Reading a charged helix-and-loop site: a nanobody against interleukin-26

The target is interleukin-26 from Salmonidae, the salmon family; interleukin-26 is a cytokine of the interleukin-10 family. The binder is a nanobody, a single antibody domain of 122 residues. Every structure and every verdict below was computed, not measured, so whether any of these designs really binds is unknown.

The chemical problem is one of mixed charge. The target's helices offer greasy and aromatic residues (L48, Y49, L167, W168) next to acids (E52, E161, D171) and lysines (K157, K163). A nearby loop is strongly basic, with R63, K64, R68 and K72. A binder must bury some grease while putting each charge beside its opposite, and neighboring spots can ask for opposite things.

Target sequence: MRAMIAVTVGLLGLMFGHLDGRAPGGKPSNRPNCLQRTVSPRLINQLLYKTETLTNSLPTFPRKIYERLLPKICTTCAKKQLGIWEINKILDVYDNVFNQKSLEHLYPKHFEDLLARLVKDVQSCLVECPTRPKWTKTTIRKMENTFKKLDTNGTYKAIGEFKTVLLWISDMRERKGRSEEQCQ

Starting binder sequence: QVQLVESGGGSVQAGGSLRLSCAASGSSPPFDEMGWYRQAPGKQRELVAAIYLRIVPIYADFVKGRFTISRDNAKNTVYLQMNSLKPEDTAVYYCKAQTDPFGFGRDFYDYWGQGTQVTVSS

Predicted starting complex, target first:
Amino acid sequence: MRAMIAVTVGLLGLMFGHLDGRAPGGKPSNRPNCLQRTVSPRLINQLLYKTETLTNSLPTFPRKIYERLLPKICTTCAKKQLGIWEINKILDVYDNVFNQKSLEHLYPKHFEDLLARLVKDVQSCLVECPTRPKWTKTTIRKMENTFKKLDTNGTYKAIGEFKTVLLWISDMRERKGRSEEQCQ
Amino acid sequence: QVQLVESGGGSVQAGGSLRLSCAASGSSPPFDEMGWYRQAPGKQRELVAAIYLRIVPIYADFVKGRFTISRDNAKNTVYLQMNSLKPEDTAVYYCKAQTDPFGFGRDFYDYWGQGTQVTVSS
């Protein structure tokens, strides 16, 4: 406990919160989580628009034939909530998809710069999550292996699913609770 | 069987306004994404505006604050208020809806309307 801060707060009366190893007040912090502080809604909106533009330029019927490539994740369920480690790994996989030189002629203006900014911003949140959760390894490894083996039509499918990743990040930004609860 | 039914298209003079509506008919799940695209002759279909359940709407740069997308979830209906219309806004406007943008995974997610003509004269 910092003595200077405790003296200042003491003049406003006693702290009325619980001492549970969390912020004063005895409940989860109301301050924004790391993604909310770091990833702007404007960045997500710009990438959503550009991703929709890119997807509309691609053949649609191959995407309909393929099974879903991204793992089935319920963003509002207690089970299988997406964590900071998982979203960073998913973005690493997508960074590899979008770095293929054979696809660069398809990208809307500034897409690669905006994507790089998103990847960096989300990655910066790992400093709050020093311990990698063990339970996510199998799901992420299966996705990584699938993405390594994509042919051209599978790559178009993956691009079409990227807006889902953006929407997951948007939901994680609005999630209530402690930042360490987002790690898993 | 879901059908998207568009209305509100027509002809107006430059500077005028139109309000497009798109309602789902039949039994449909709630849509997680609804939006408007347009296609002018000789051009590719382009996104005008989209609205998702949990984020602010997105707009094309050419909208420049002139259009507003909104939705009525109880009616499963999306609207496009178009103000300060310009001749370059002349196109067929298409409604789009998608039931699973968060990826809970059905093979055929996109529904499109038949299109409604918007014509803006000088």

Both chains are numbered sequentially from their first residue, not by an antibody scheme. The template is the best design so far; each mutant is compared with it and replaces it only if the prediction improves.

1. The first mutant carries Y52R, V56L and D107Y. In the template, binder Y52 (CDR2) hydrogen-bonds to target E52 and rests on L167. V56 (CDR2) only grazes N45, and D107 (CDR3) only grazes K64. The combination is expected to hurt binding badly, and the template stays. The model settles on no reliable pose, so there are no new contacts to read. Arginine's positive charge could have suited target E52, so charge at position 52 does not explain the result; losing the aromatic ring there may matter.

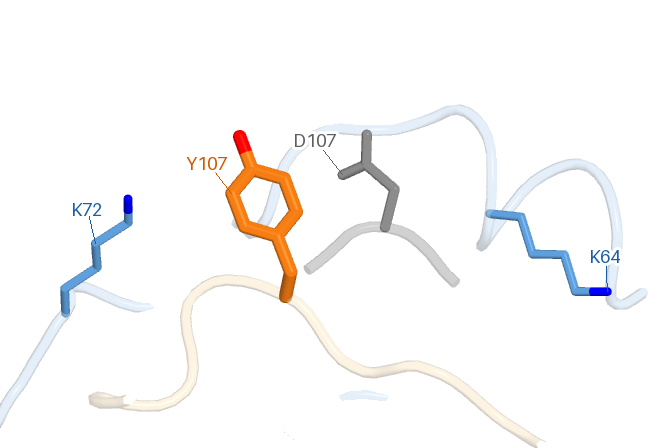
Close-up of D107Y laid onto the earlier design's pose, with the old side chain gray, the new one orange, and target residues K64 and K72 blue. In every panel, a dashed line is a polar contact in that particular model; a bond that most other predictions lack is treated as absent in the text.

2. Next come V56I, I58V and K96G. Binder I58 (CDR2) sits against target N45, L48 and Y49, while V56 makes only slight contact with N45. K96 (CDR3) forms a salt bridge with E52, though it also lies near the like-charged K163. This mutant is much less likely to bind, by the model, and the template is kept. Again no dependable pose emerges. One plausible cause is K96G, since glycine has no side chain with which to answer the charge of E52, but the three substitutions were not separated.

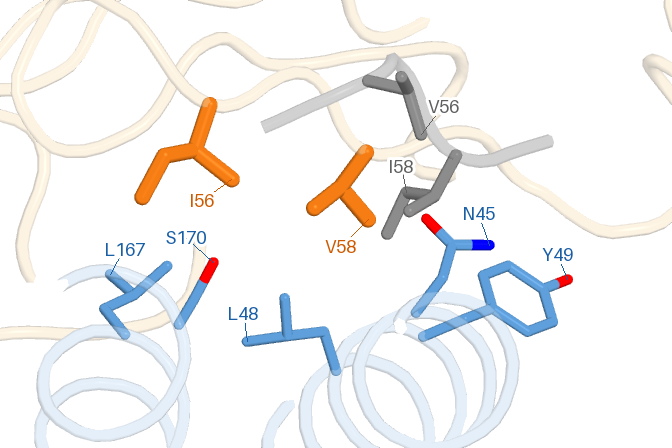
Close-up of V56I and I58V near target residues N45, L48, Y49, L167 and S170.

3. This mutant combines Y52D, Y59G and D107E. Y52 has the hydrogen bond to target E52 and the contact with L167 already described; Y59 (CDR2) lightly meets Y49, and D107 lightly meets K64. Predicted affinity is far lower, so the template does not change. The pose is too uncertain to interpret. Y52D places an acid where the template faces the acid E52, and repulsion is a reasonable suspicion.

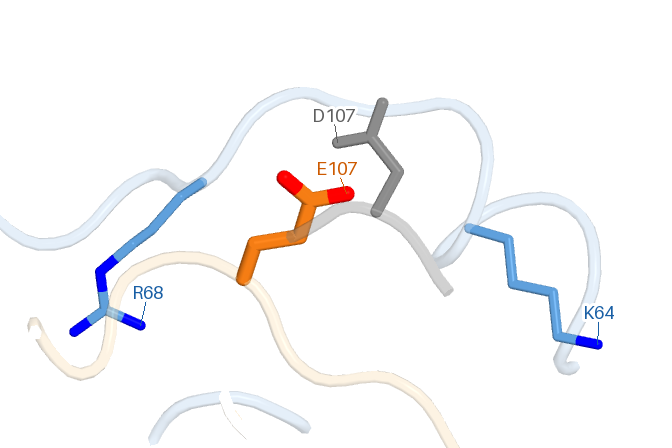
Close-up of D107E laid onto the earlier design's pose, with target residues K64 and R68.

4. Here the substitutions are F102D, F104D and D110S, all in CDR3. F102 rests on target L167 and makes a backbone hydrogen bond to W168; F104 lies against C74; D110 has no steady contact. The mutant outperforms the template in silico and becomes the new template. The binder shifts its pose. D102 now forms a salt bridge with R68, D104 slightly touches K72 and W168, and S110 still contacts nothing steadily. Elsewhere, G105 gains a backbone hydrogen bond to T164 and R106 settles against R68 despite their like charges, while Y37 and K96 lose their bonds to E52. The likely gain is acid meeting the basic loop, though no single substitution can be credited.

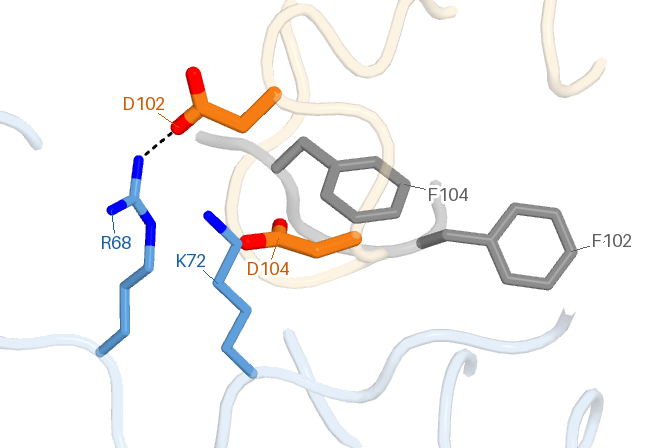
Close-up of F102D and F104D, with the old binder laid onto the new pose, near target residues R68 and K72.

5. The pair is F31Y and F108L. F31 (CDR1) has no steady target contact, and F108 (CDR3) lies against K163. The predicted effect is strongly negative, and the template stands. No trustworthy pose is available. Leucine is greasy too, but it lacks the aromatic ring that phenylalanine offers K163; that may contribute, with F31Y not excluded.

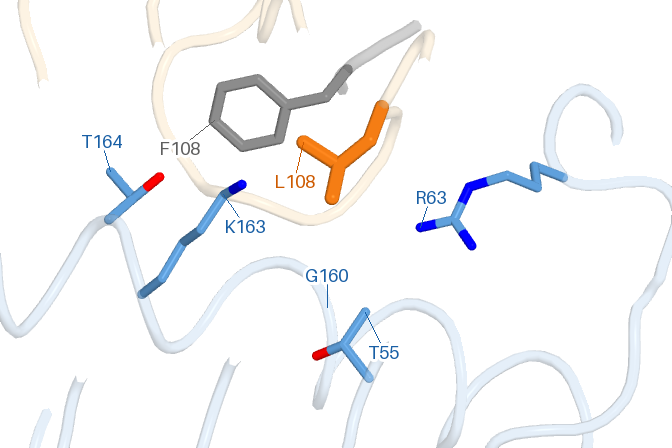
Close-up of F108L laid onto the earlier design's pose, with target residues T55, R63, G160, K163 and T164.

6. Now R54N and S110D are made together. R54 (CDR2) just reaches target D171, and S110 has no steady contact. The model expects this mutant to bind much less well, so it is set aside. Its pose cannot be relied on. Asparagine is neutral and gives up the positive charge near D171, yet that contact was thin, so the size of the drop is not fully explained.

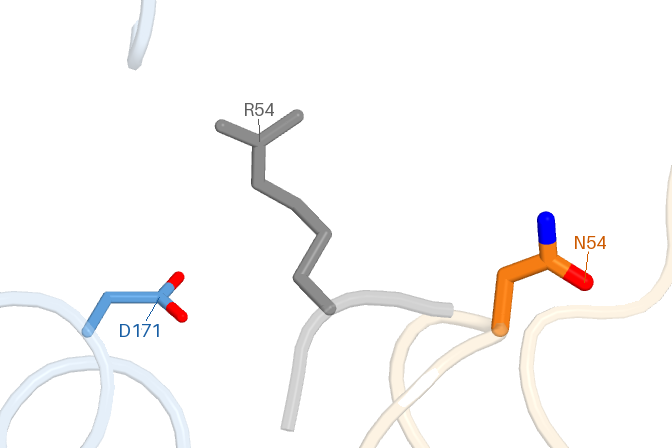
Close-up of R54N laid onto the earlier design's pose, with target residue D171.

7. The substitutions are G105P and D107F. G105 makes a backbone hydrogen bond to target T164, and D107 forms a salt bridge with R68. In silico the mutant underperforms by a wide margin, leaving the template in place. The model offers no firm pose. Phenylalanine carries no charge to pair with R68, which probably costs something; proline's stiffness next door could also contribute.

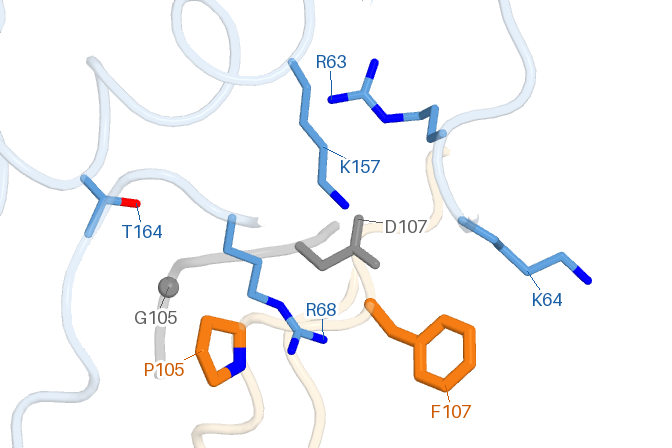
Close-up of G105P and D107F laid onto the earlier design's pose, with target residues R63, K64, R68, K157 and T164.

8. D104E and R106V come next. D104 only brushes K72 and W168. R106 spreads over R68, L70, P71 and K72, and its side chain hydrogen-bonds to the backbone of L70. Predicted affinity is lower, and the template is retained. This time the pose is readable: E104 forms salt bridges with R68 and K72, V106 touches R68 and E161, and D107 pairs with K157, but D102 and D107 both lose R68. Valine is short and nonpolar, so it probably cannot replace what arginine did along this loop.

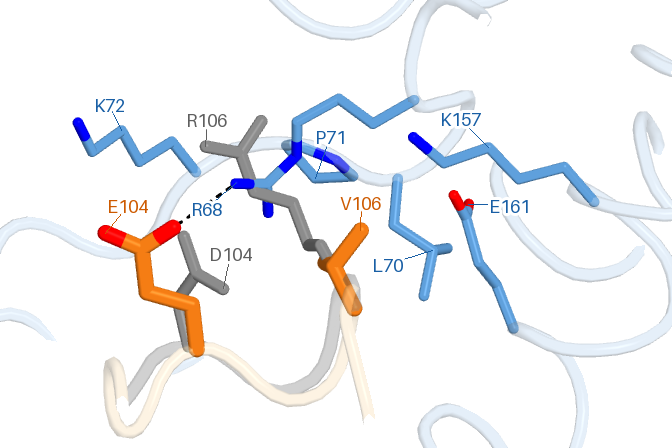
Close-up of D104E and R106V near target residues R68, L70, P71, K72, K157 and E161.

9. This mutant has Y52W, K96L and D107I. In the current template Y52 contacts L48 and L167 and hydrogen-bonds to target E52, K96 hydrogen-bonds to N56, and D107 forms its salt bridge with R68. The combination is expected to hurt severely; the template remains. No pose is clear enough to describe. Leucine and isoleucine replace two charged side chains with grease, a likely loss at a site this polar, although Y52W may share the blame.

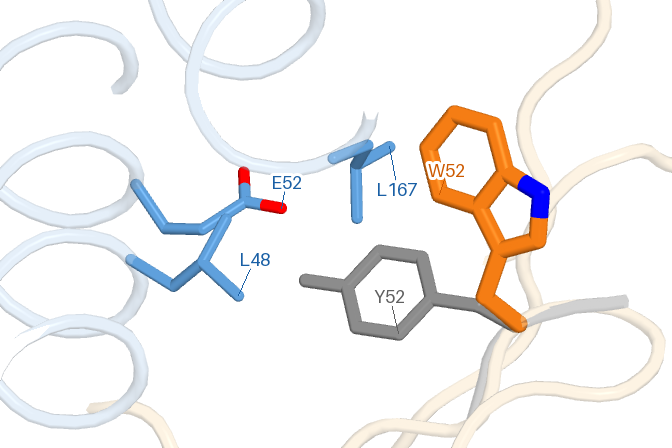
Close-up of Y52W laid onto the earlier design's pose, with target residues L48, E52 and L167.

10. The substitutions are R106Q and D107E. R106 has its broad contact with R68, L70, P71 and K72 and its bond to the L70 backbone; D107 holds R68. By the model, binding becomes far less likely, and the template is unchanged. The new pose is unresolved. Glutamate keeps the negative charge of aspartate, so a change of charge at 107 cannot be the cause, and the available contacts do not explain the result.

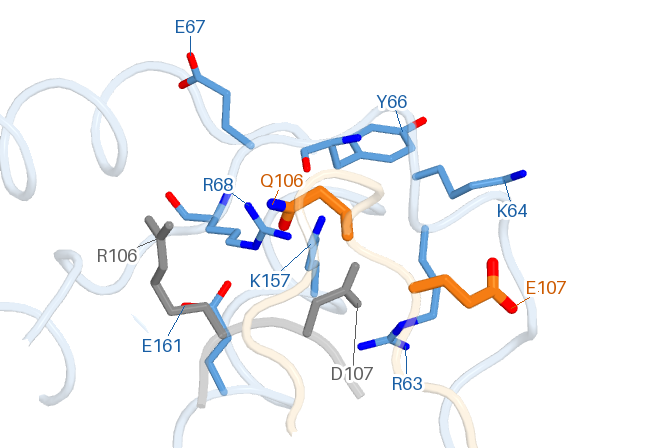
Close-up of R106Q and D107E laid onto the earlier design's pose, with target residues R63, K64, Y66, E67, R68, K157 and E161.

11. Y52F, I55R and R106V are combined. Y52 and R106 have the contacts just described, and I55 (CDR2) rests on L167. The mutant underperforms in silico, so the template is kept. F52 retains L167 only, while R55 adds a salt bridge with D171. V106 touches R68, L70 and E161 and makes a backbone hydrogen bond to R63. K96 gains E52, D104 gains R68, and D107 trades R68 for K157, while D102 loses R68. New salt bridges evidently do not guarantee a better prediction; phenylalanine's missing hydroxyl, and with it the bond to target E52, may be part of the cost.

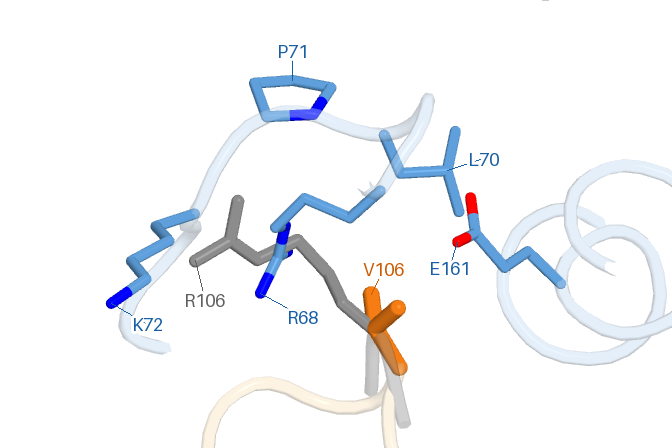
Close-up of R106V near target residues R68, L70, P71, K72 and E161.

12. E33M and I55T are introduced. E33 (CDR1) forms a salt bridge with K163 but sits close to E52, another acid; I55 rests on L167. Predicted affinity is higher, and this mutant is the new template. M33 makes only slight contact with E52, and T55 still meets L167. Y37 regains a hydrogen bond to E52, and K96 regains its salt bridge there. Removing a like charge beside E52 is a plausible reason, though I55T came along and its share is unknown.

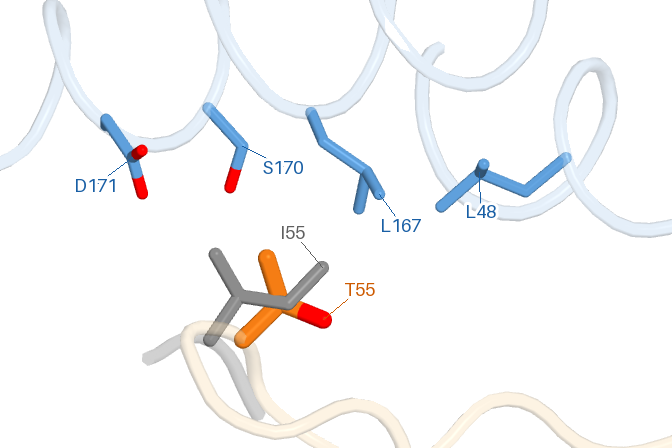
Close-up of I55T near target residues L48, L167, S170 and D171.

13. Three substitutions are made: R54Q, I58Y and F108Y. R54 now rests against D171 and forms a salt bridge with it, I58 fills its place by N45, L48 and Y49, and F108 contacts K163. The predicted effect is negative and large, so the template carries on. The model commits to no pose. Glutamine is neutral and cannot keep the salt bridge with D171, a probable cost; the bulk of I58Y could be another.

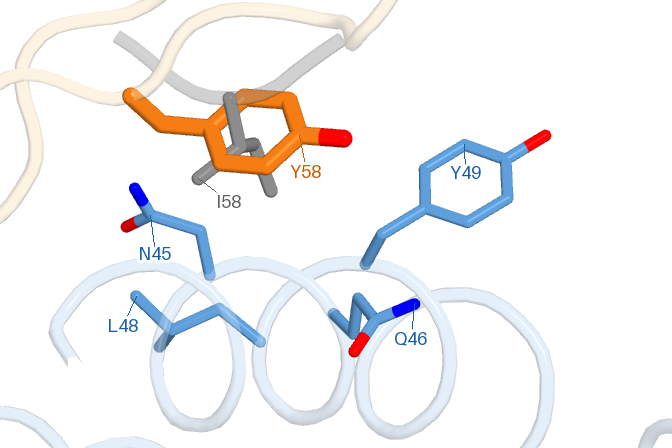
Close-up of I58Y near target residues N45, Q46, L48 and Y49.

14. The set is L53S, P57I and R106L. L53 (CDR2) has no steady contact, P57 (CDR2) grazes N45, and R106 has its usual loop contacts and bond to the L70 backbone. Predicted binding is essentially level with the template, which is therefore kept. S53 still touches nothing steadily, I57 makes a backbone hydrogen bond to N45, and L106 keeps R68 and L70. Y52 now contacts E52 and D104 gains R68, while Y37 loses E52, R54 loses its salt bridge with D171, and D102 loses R68. Gains and losses may roughly cancel.

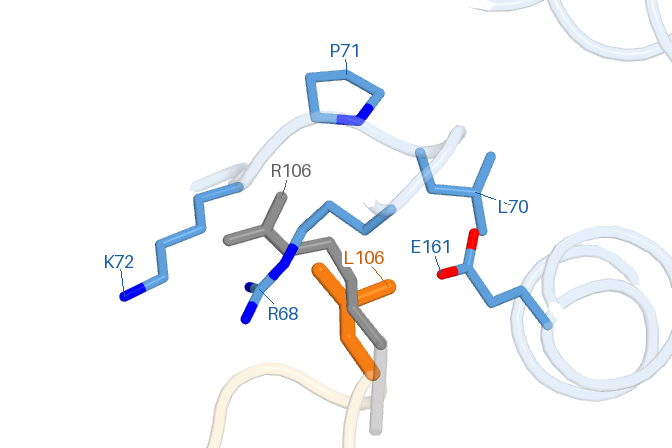
Close-up of R106L near target residues R68, L70, P71, K72 and E161.

15. Q98E and Y109E, both in CDR3, are made together. Q98 hydrogen-bonds to K163; Y109 hydrogen-bonds to K64 and rests on it. The model rates this mutant more likely to bind, and it becomes the template. E98 forms a salt bridge with K163, though it lies near the acid E52, and E109 contacts R63 and pairs with its charge. P101 now touches R63, and D102 adds salt bridges with R63 and K64. Two new negative charges beside basic residues probably help, but their shares cannot be divided.

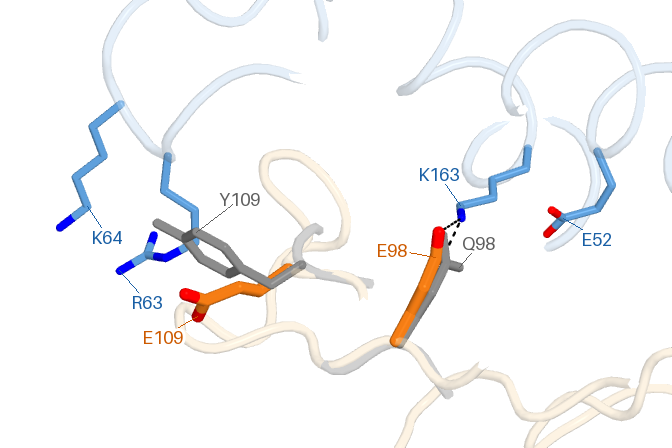
Close-up of Q98E and Y109E near target residues E52, R63, K64 and K163.

16. This mutant carries R54N, R106L and S110D. R54 has its salt bridge with D171. R106 has its loop contacts, its side-chain bond to the L70 backbone, and a backbone hydrogen bond to K157. S110 has no steady contact. Binding is predicted to be far weaker, and the template stays. No pose is well defined. Asparagine's lack of charge opposite D171 is one candidate cause among three substitutions.

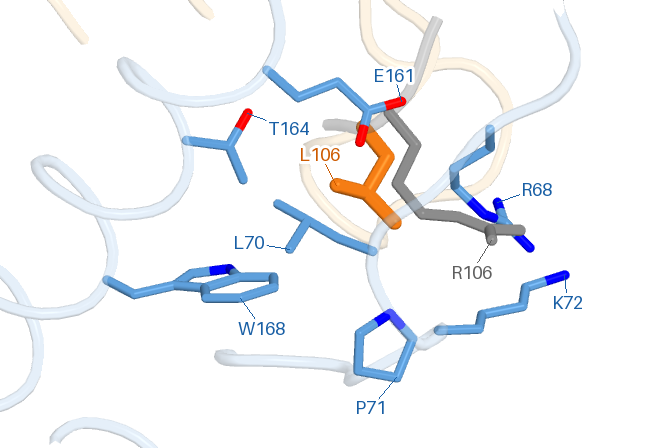
Close-up of R106L near target residues R68, L70, P71, K72, E161, T164 and W168.

17. R106L and S110D are now tested without R54N, from the same template and with the same starting contacts. The mutant is again expected to be far worse, so R54N is not needed for a large drop. The template holds. L106 touches R68, L70 and E161, D110 forms a salt bridge with R63, D104 gains R68, and E109 also meets K64. In exchange, P101 loses R63, and D102 loses R63 and K64. D107 now lies near E161, and that pairing of like charges may be part of the cost.

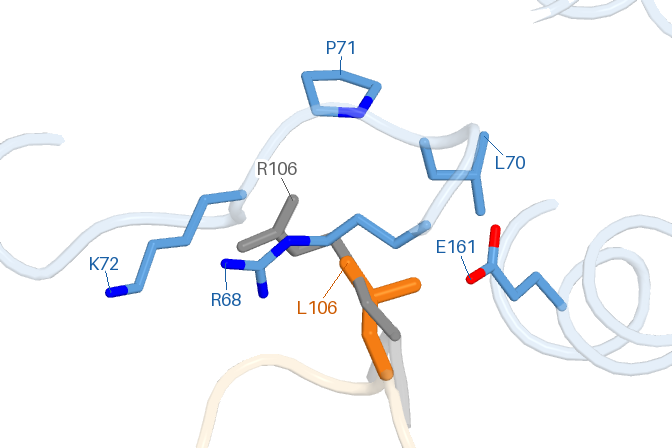
Close-up of R106L near target residues R68, L70, P71, K72 and E161.

18. The substitutions are R106Q, D107Y and E109D. R106 has the contacts given above. D107 forms salt bridges with R63 and R68, and its side chain hydrogen-bonds to the backbone of K64; E109 pairs with R63. The model predicts a steep loss, and the template survives. Q106 keeps R68 and L70 and bonds to the backbone of P71, Y107 rests on R63, R68 and K157, and D109 has no steady contact. P101 loses R63, and D102 loses K64 and R68. Neutral tyrosine cannot form the salt bridges of D107, a likely part of the loss.

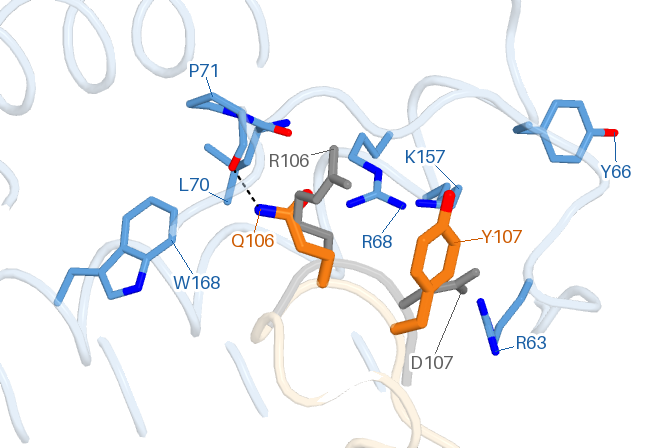
Close-up of R106Q and D107Y near target residues R63, Y66, R68, L70, P71, K157 and W168.

The overall best is thus the mutant from paragraph 15. It differs from the start by E33M, I55T, Q98E, F102D, F104D, Y109E and D110S, and its predicted affinity is far higher than the starting design's.

Final binder sequence: QVQLVESGGGSVQAGGSLRLSCAASGSSPPFDMMGWYRQAPGKQRELVAAIYLRTVPIYADFVKGRFTISRDNAKNTVYLQMNSLKPEDTAVYYCKAETDPDGDGRDFESYWGQGTQVTVSS

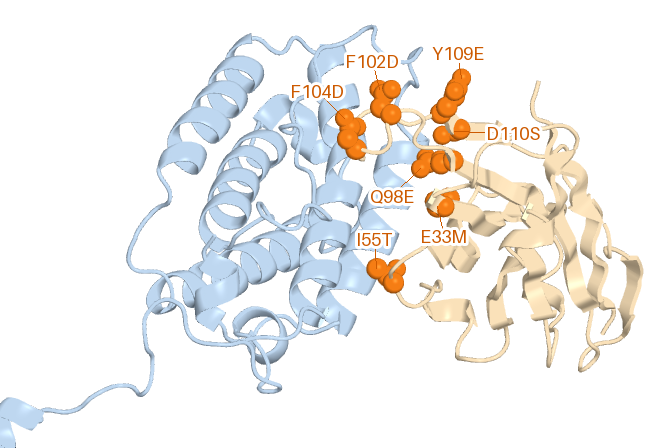
The whole final complex, with the target pale blue, the binder pale orange, and the side chains that differ from the start shown as orange spheres.

What does this target want from a binder? The predictions favor acids facing the basic loop and K163. E98 answers K163, D102 answers R63, K64 and R68, D107 answers R63 and R68, and E109 answers R63. Position 107 looks strict: glutamate, tyrosine, phenylalanine and isoleucine all appear only in mutants with large predicted losses, though never alone.

Around target E52 the preference reverses. K96 supplies a positive charge, and glycine and leucine there both came with large losses. Y52 supplies an aromatic ring and a hydroxyl; arginine, aspartate, tryptophan and phenylalanine all accompanied lower predictions. Extra acid near E52 is best avoided unless, like E98, it also has a lysine to pair with.

The greasy contacts call for fit. Isoleucine at 58 suits N45, L48 and Y49, whereas valine and tyrosine both sat in losing sets. Phenylalanine at 108 is the safer choice beside K163, and threonine at 55 is enough to touch L167. R54 pairs with D171, and its neutral replacements appeared only in losing sets, yet losing that salt bridge once left the prediction level.

R106 offers both length and a polar end along R68, L70, P71 and K72. Valine and glutamine came with losses, but leucine once broke even, so arginine is favored rather than proven essential. Proline at 105 and a return to aspartate at 110 are also poor bets, again judged only in combination.

The broad lesson is to match charge residue by residue, and not to count salt bridges: several mutants gained them and were still predicted to bind less well.